Design review of a minibinder against a Pelagibacteraceae cytoskeletal protein

The surface covered by the binder lay near the C-terminal end of the target sequence, taken from a polymer-forming cytoskeletal protein of Candidatus Pelagibacteraceae. Two stretches of beta strand, joined by a short acidic loop, presented backbone hydrogen-bonding groups alongside leucine and isoleucine side chains. All structures and binding effects described here were computed and would need experiments to confirm them.

Target sequence: MVNKTKSVLVSDVKIKGNITEKESIIIDGEIEGNINAEIVETFENSFVKGNIKSKETVIGGKLKGNIDSDSVHIKKTADVDGAIKQKTLSIEEGSLLTIKTEIKK

Starting minibinder, 81 residues: SSLEERLEELAEEFEEYLDISINPEKGTIKLRFKPGSKLSEEQNSEIVKIGMEFLAEVQENEDNEESAFRKLWKAMKKILQ

This is the structural model for those sequences.
Amino acid sequence: MVNKTKSVLVSDVKIKGNITEKESIIIDGEIEGNINAEIVETFENSFVKGNIKSKETVIGGKLKGNIDSDSVHIKKTADVDGAIKQKTLSIEEGSLLTIKTEIKK
Amino acid sequence: SSLEERLEELAEEFEEYLDISINPEKGTIKLRFKPGSKLSEEQNSEIVKIGMEFLAEVQENEDNEESAFRKLWKAMKKILQ
Repeated sequence: MVNKTKSVLVSDVKIKGNITEKESIIIDGEIEGNINAEIVETFENSFVKGNIKSKETVIGGKLKGNIDSDSVHIKKTADVDGAIKQKTLSIEEGSLLTIKTEIKK
Repeated sequence: SSLEERLEELAEEFEEYLDISINPEKGTIKLRFKPGSKLSEEQNSEIVKIGMEFLAEVQENEDNEESAFRKLWKAMKKILQ
């Protein structure tokens, strides 16, 4: 059981909608929508379709969307497809990234 | 040769360490960081940073493609030293 400051979405959870958590959220399920928290961590079974805004993000699963965080860590199990905006970035070997920038003419 | 051909040559030069595909038209970089490569996590993140800088430079001024590629190539080769 996590502390009141941490939410855990297990692997068979499916959510459509935006998620706002004051402190921490751990995701191992399927989310379609945007996530706002201070700390976001996704596990290897997760599939997030949408954007993550946080102070710290750790990606261990599949993400299709953008990350806007101060600190981003990409784990070996991650598959990230989108743009990453960060101050610091750490990437483990084994990860797959399809990184996009916004192209303007 | 076209920028696409040059980017393919870069990808072939570094295939021992990662699979990399840069598409300036779409503004995307696809990377698979190979397990067992000798690159550190910090070197991996530097490669991503260098690739994003390349795309940003090409997007900012279309006339910069050649100079942006030269910067990309030099920065990537420096990582392997």

The binder's second strand paired with the target's backbone between Gly94 and Thr101. The loop after it met target Glu93, and the second helix lay across target Leu89, Ile91 and Ile99. Every mutation below was in the binder, and each design was made from, and compared with, the best design so far.

Thr28→Asn + Glu41→Gln changed a strand residue resting on target Lys100 and a helix residue that hydrogen-bonded to target Ser90 and touched Ile91 and the like-charged Glu92. The modelled interface was essentially unchanged in quality, and the starting design stayed. Both new residues kept those contacts, while binder Gln59 lost touch with target Ile103. Removing the charge beside Glu92 brought no evident benefit in this pairing.

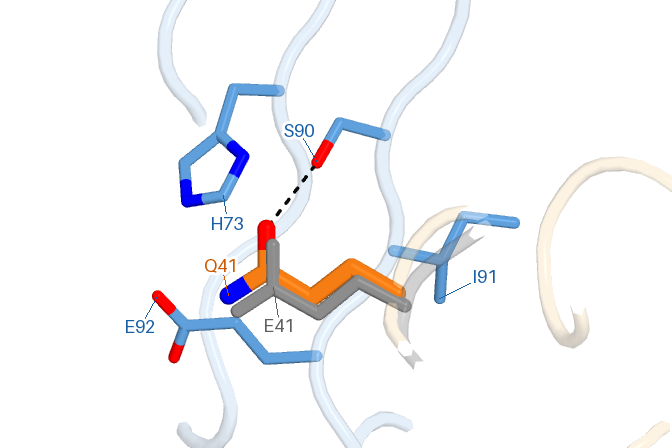
Glu41→Gln is shown near target Ser90, Ile91 and Glu92, with the old side chain in gray, the new one in orange and target residues in blue. These views use one predicted model apiece and draw its polar contacts as dashes; the text counts only contacts that most of the models share.

Asn44→His + Ser45→Ile replaced two helix residues that touched target Ile91 and Leu89, respectively, and hydrogen-bonded to their backbones. This design underperformed in silico. It could not be placed reliably on the target, so its contacts were unknown. Larger side chains may have crowded the helix's approach, but either mutation could have been responsible.

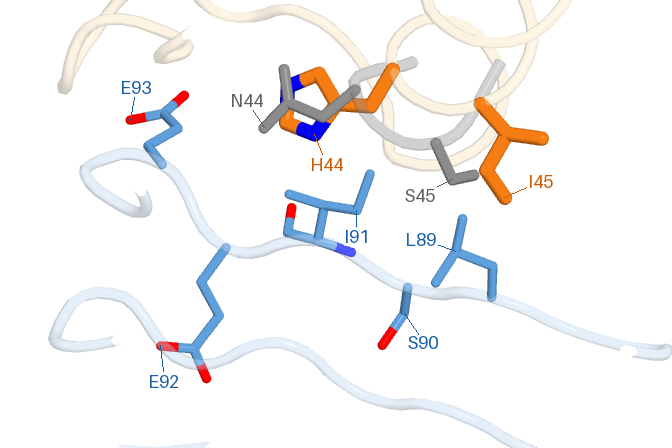
Asn44→His + Ser45→Ile is shown beside target Leu89 through Glu93.

Pro24→Tyr + Gln59→Trp put aromatic rings at a loop position with no consistent target contact and at a helix position that leaned on target Ile103. The modelled interface deteriorated, and the binding arrangement became uncertain. Loss of proline's restraint on the loop and the bulk of tryptophan were both plausible causes.

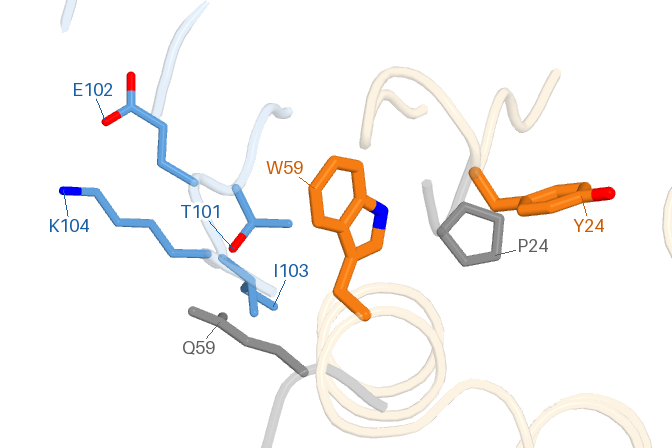
Pro24→Tyr + Gln59→Trp is shown with target Thr101 through Lys104.

Gly27→Asn + Phe33→Tyr altered both ends of the pairing strand. Gly27 had hydrogen-bonded through its backbone to target Thr101, while Phe33 lay against target Ile91 and Leu97 and made backbone bonds to Gly94 and Ser95. The pair underperformed by a wide margin in silico and gave no dependable complex. A hydroxyl may have suited the nonpolar site poorly, or position 27 may have needed glycine's small size and flexibility.

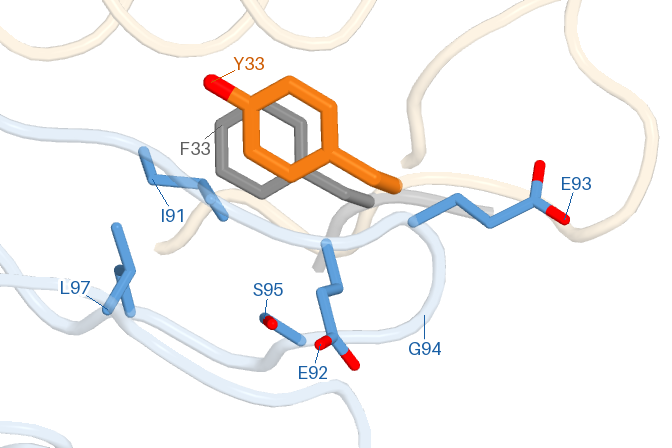
Phe33→Tyr is shown among target Ile91, Gly94, Ser95 and Leu97.

Ser45→Ala removed the hydroxyl through which this helix residue bonded to the backbone of target Leu89. The modelled interface improved, making this the best design so far. Alanine still touched Leu89, and binder Glu41 gained a backbone-to-backbone hydrogen bond with target Ile91. A small, helix-favoring side chain probably let the helix settle well enough to outweigh the lost bond.

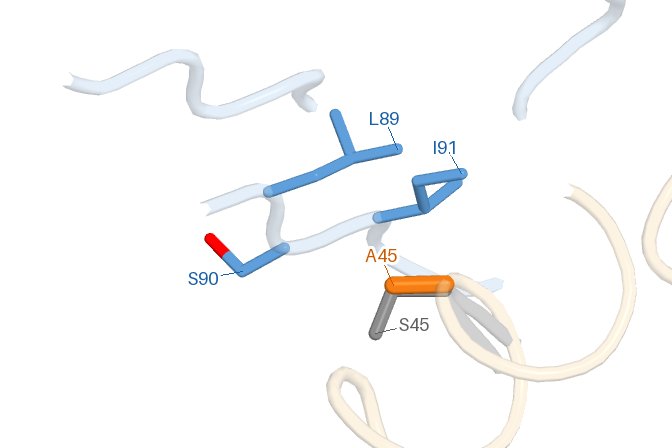
Ser45→Ala is shown next to target Leu89, Ser90 and Ile91.

With Ala45 carried forward, Phe33→Val + Gln59→Leu exchanged the ring lying on target Ile91 and Leu97 and a helix residue that now only grazed target Thr101. The modelled interface deteriorated severely, leaving no trustworthy placement. Valine was probably too short to fill the ring's space, although a contribution from Leu59 could not be excluded.

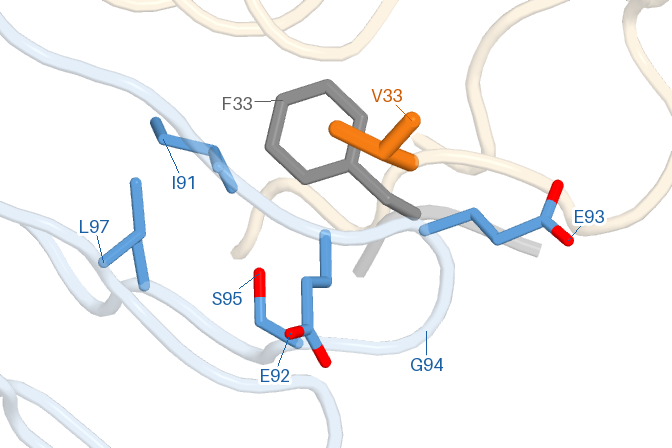
Phe33→Val is shown with target Ile91 through Ser95 and Leu97.

Phe33→Met, made alone, offered target Ile91 and Leu97 a flexible nonpolar chain in place of the ring. It greatly underperformed in silico, and its position on the target was unresolved. This loss could be assigned to position 33, and it suggested that hydrophobicity was insufficient there without phenylalanine's broad, rigid shape.

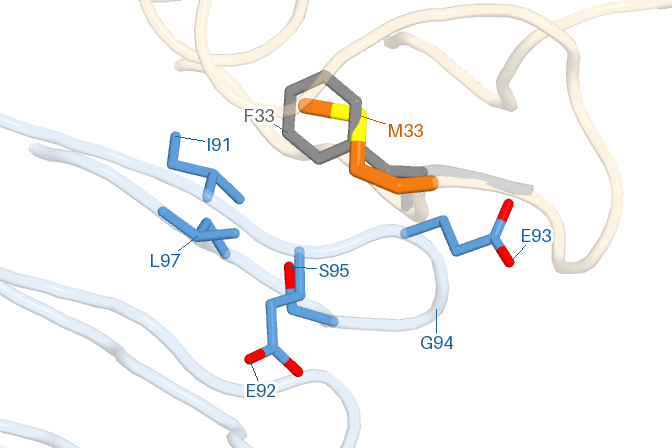
Phe33→Met is shown near target Ile91, Gly94, Ser95 and Leu97.

Ile29→Val + Ala45→Gly trimmed a strand residue paired with the backbone of target Ile99 and the helix residue touching target Leu89. In silico, the design underperformed. Val29 kept the pairing and added contact with target Thr101, but Gly45 only brushed Leu89 and Ile91. Binder Thr28, Val48 and Leu55 also gained contacts with target Thr98, Leu97 and Ile99, respectively. Those gains may have been outweighed by the missing alanine methyl and glycine's tendency to loosen a helix, though neither mutation was isolated.

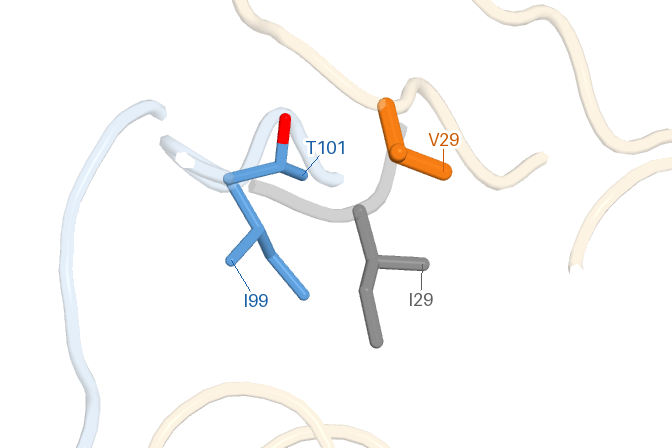
Ile29→Val is shown beside target Ile99 and Thr101.

Leu31→Phe + Gly36→Leu enlarged two residues that hydrogen-bonded through their backbones, the first from the strand to target Leu97 and the second from the loop to target Glu93. A large deterioration of the modelled interface followed, with no well-defined complex. The ring may have overfilled the space beside the strand, or leucine may have disturbed a loop shape that glycine allowed.

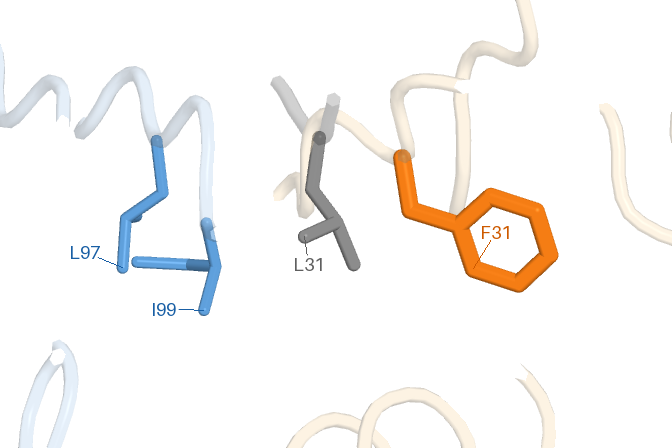
Leu31→Phe is shown near target Leu97 and Ile99, with the variant superimposed on the earlier design's placement.

Pro35→His + Glu41→Leu changed the loop residue resting on target Gly94 and the helix residue that touched target Ile91 and Glu92 and bonded to the Ile91 backbone. This combination underperformed in silico. His35 made only glancing contact with target Glu93 and Gly94, and Leu41 retained only Glu92. Binder Phe33 also lost its packing against target Leu97, which binder Leu31 picked up. A looser fit around the target's loop was a likely explanation, with the share of each mutation unknown.

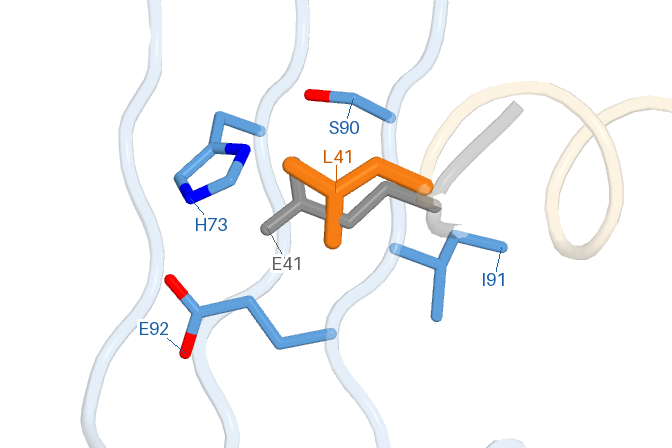
Glu41→Leu is shown with target His73, Ser90, Ile91 and Glu92.

Pro35→Glu placed an acid at the loop position that touched target Gly94. The modelled interface held about level, and the mutation was not kept. Glu35 lay against target Glu93 instead, as did binder Phe33 in an added contact. Proline therefore appeared dispensable here, even when its replacement sat beside a like charge.

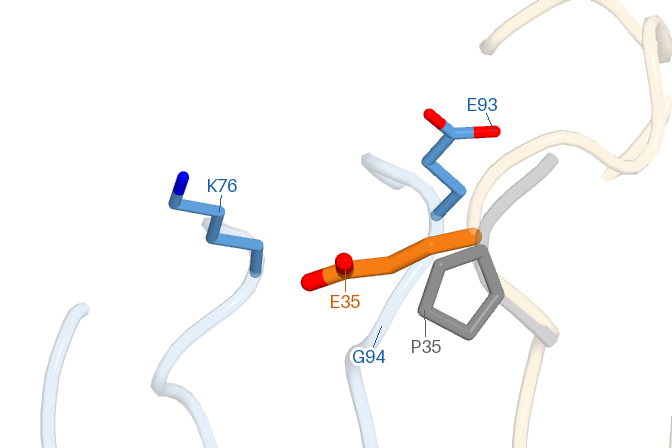
Pro35→Glu is shown near target Lys76, Glu93 and Gly94.

Val48→Lys introduced a long, charged side chain where the helix met target Ile91. The design underperformed heavily in silico, and no reliable binding arrangement emerged. Lysine probably forced both extra length and a poorly solvated charge into a nonpolar contact.

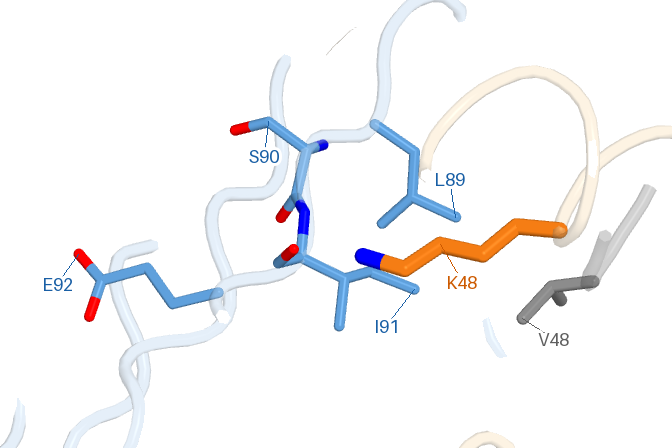
Val48→Lys is shown beside target Leu89 through Glu92, with the variant overlaid on the earlier design's placement.

Ala45→Arg swapped the methyl against target Leu89 for a large cationic group. The modelled interface deteriorated sharply, and the binder's position became uncertain. Together with the serine, isoleucine and glycine designs, this suggested a tight site best matched by a single methyl group.

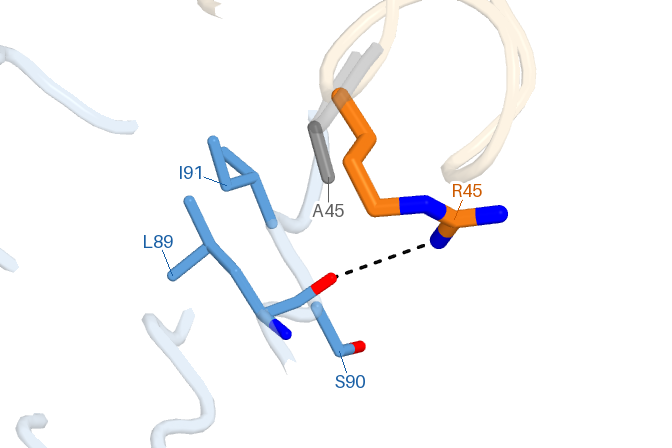
Ala45→Arg is shown with target Leu89, Ser90 and Ile91.

Leu31→Val + Glu41→Pro changed the strand residue paired with target Leu97 and the helix glutamate that bonded to target Ile91 and lay against Glu92. The result far outperformed its parent in silico and became the best design so far. Val31 preserved the pairing. Pro41 kept the backbone bond to Ile91 and rested on Ser90 and Ile91, with no like charge left beside Glu92.

Valine favors beta strands, and proline can stiffen the beginning of a helix, so either could have helped. Charge removal alone seemed an unlikely explanation, since the designs containing Gln41 or Leu41 had brought no gain.

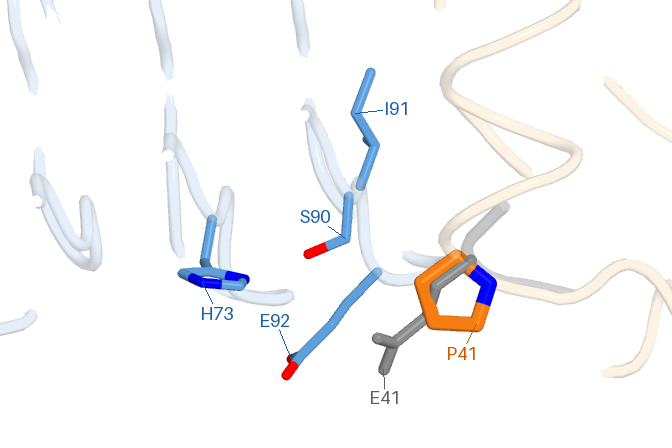
Glu41→Pro is shown among target His73, Ser90, Ile91 and Glu92.

On the design carrying Val31, Pro41 and Ala45, Phe33→Ser + Glu42→Asp replaced the ring against target Ile91 and Leu97 and shortened a helix residue that skimmed target Leu89 and Ser90. The modelled interface deteriorated greatly, and no new contacts could be assigned with confidence. Given the methionine result, losing the ring was the likelier cause, although Asp42 was not examined separately.

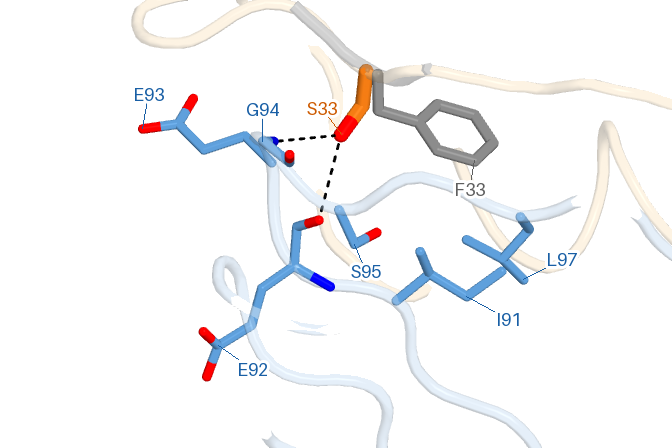
Phe33→Ser is shown beside target Ile91 through Ser95 and Leu97.

Ile29→Leu + Lys38→Gly reshaped the strand residue paired with target Ile99 and removed a loop side chain that had no lasting target contact. This design outperformed in silico, and both mutations were carried forward. Leu29 kept the backbone bond, and Gly38 lightly touched target Glu93. These contacts did little to explain the gain, which might have come from internal packing or an easier loop conformation.

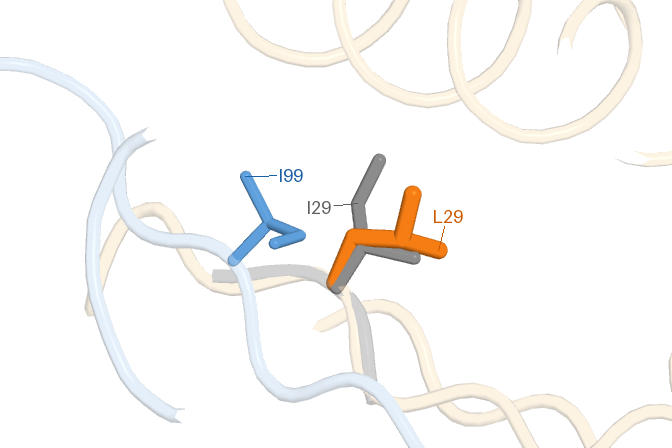
Ile29→Leu is shown next to target Ile99.

Thr28→Ile + Met52→Leu altered the strand residue against target Lys100 and a helix residue spanning target Ile99 and Thr101. In silico performance was about the same, so neither was adopted. Ile28 still met Lys100, Leu52 kept Ile99 but lost Thr101, and binder Ser37 gained a hydrogen bond to target Glu93. Both positions seemed to tolerate these substitutions, though opposing effects could have cancelled.

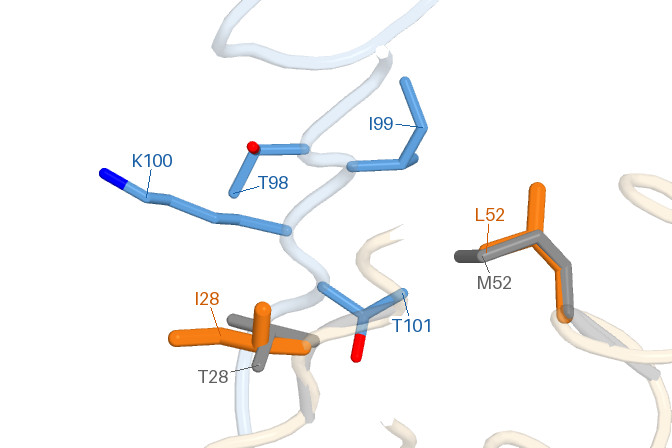
Thr28→Ile + Met52→Leu is shown with target Thr98 through Thr101.

The best design overall carried Ile29→Leu + Leu31→Val + Lys38→Gly + Glu41→Pro + Ser45→Ala. It far outperformed the starting design in silico, and its interface was predicted with confidence.

Final sequence: SSLEERLEELAEEFEEYLDISINPEKGTLKVRFKPGSGLSPEQNAEIVKIGMEFLAEVQENEDNEESAFRKLWKAMKKILQ

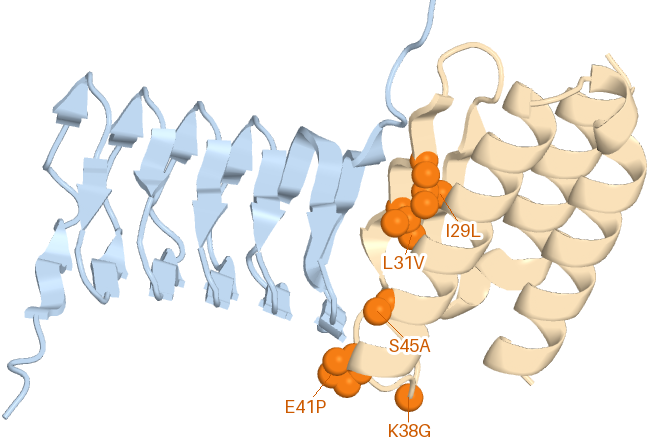
The whole final complex is shown with the target in pale blue, the binder in pale orange and the side chains that differ from the start as orange spheres.

The predictions favored a binder that paired a strand with the target's backbone and covered the adjacent nonpolar side chains with a close-fitting helix. Binder Gly27, Leu29, Val31 and Phe33 carried the pairing to target Thr101, Ile99, Leu97, Ser95 and Gly94, while the backbones of binder Gly36 and Ser37 held target Glu93. Phenylalanine at position 33, lying on target Ile91 and Leu97, was the most consistent preference, as every design that replaced it fared far worse. Aliphatic residues suited positions 29 and 31, although Leu29 was supported only together with Gly38, and Val31 only with Pro41.

Along the binder's helix, the favored arrangement had Pro41 against target Ser90 and Ile91, Asn44 bonded to the Ile91 backbone, a small Ala45 against Leu89 and a nonpolar Val48 on Ile91. Binder Met52 and Leu55 extended the cover toward target Ile99 and Thr101, and binder positions 28, 35 and 52 allowed some variation. The predictions argued most directly against giving up Phe33 or placing long, charged side chains at positions 45 and 48. Less directly, through paired mutations, they discouraged glycine at position 45 and added bulk at positions 27, 31, 36 and 44.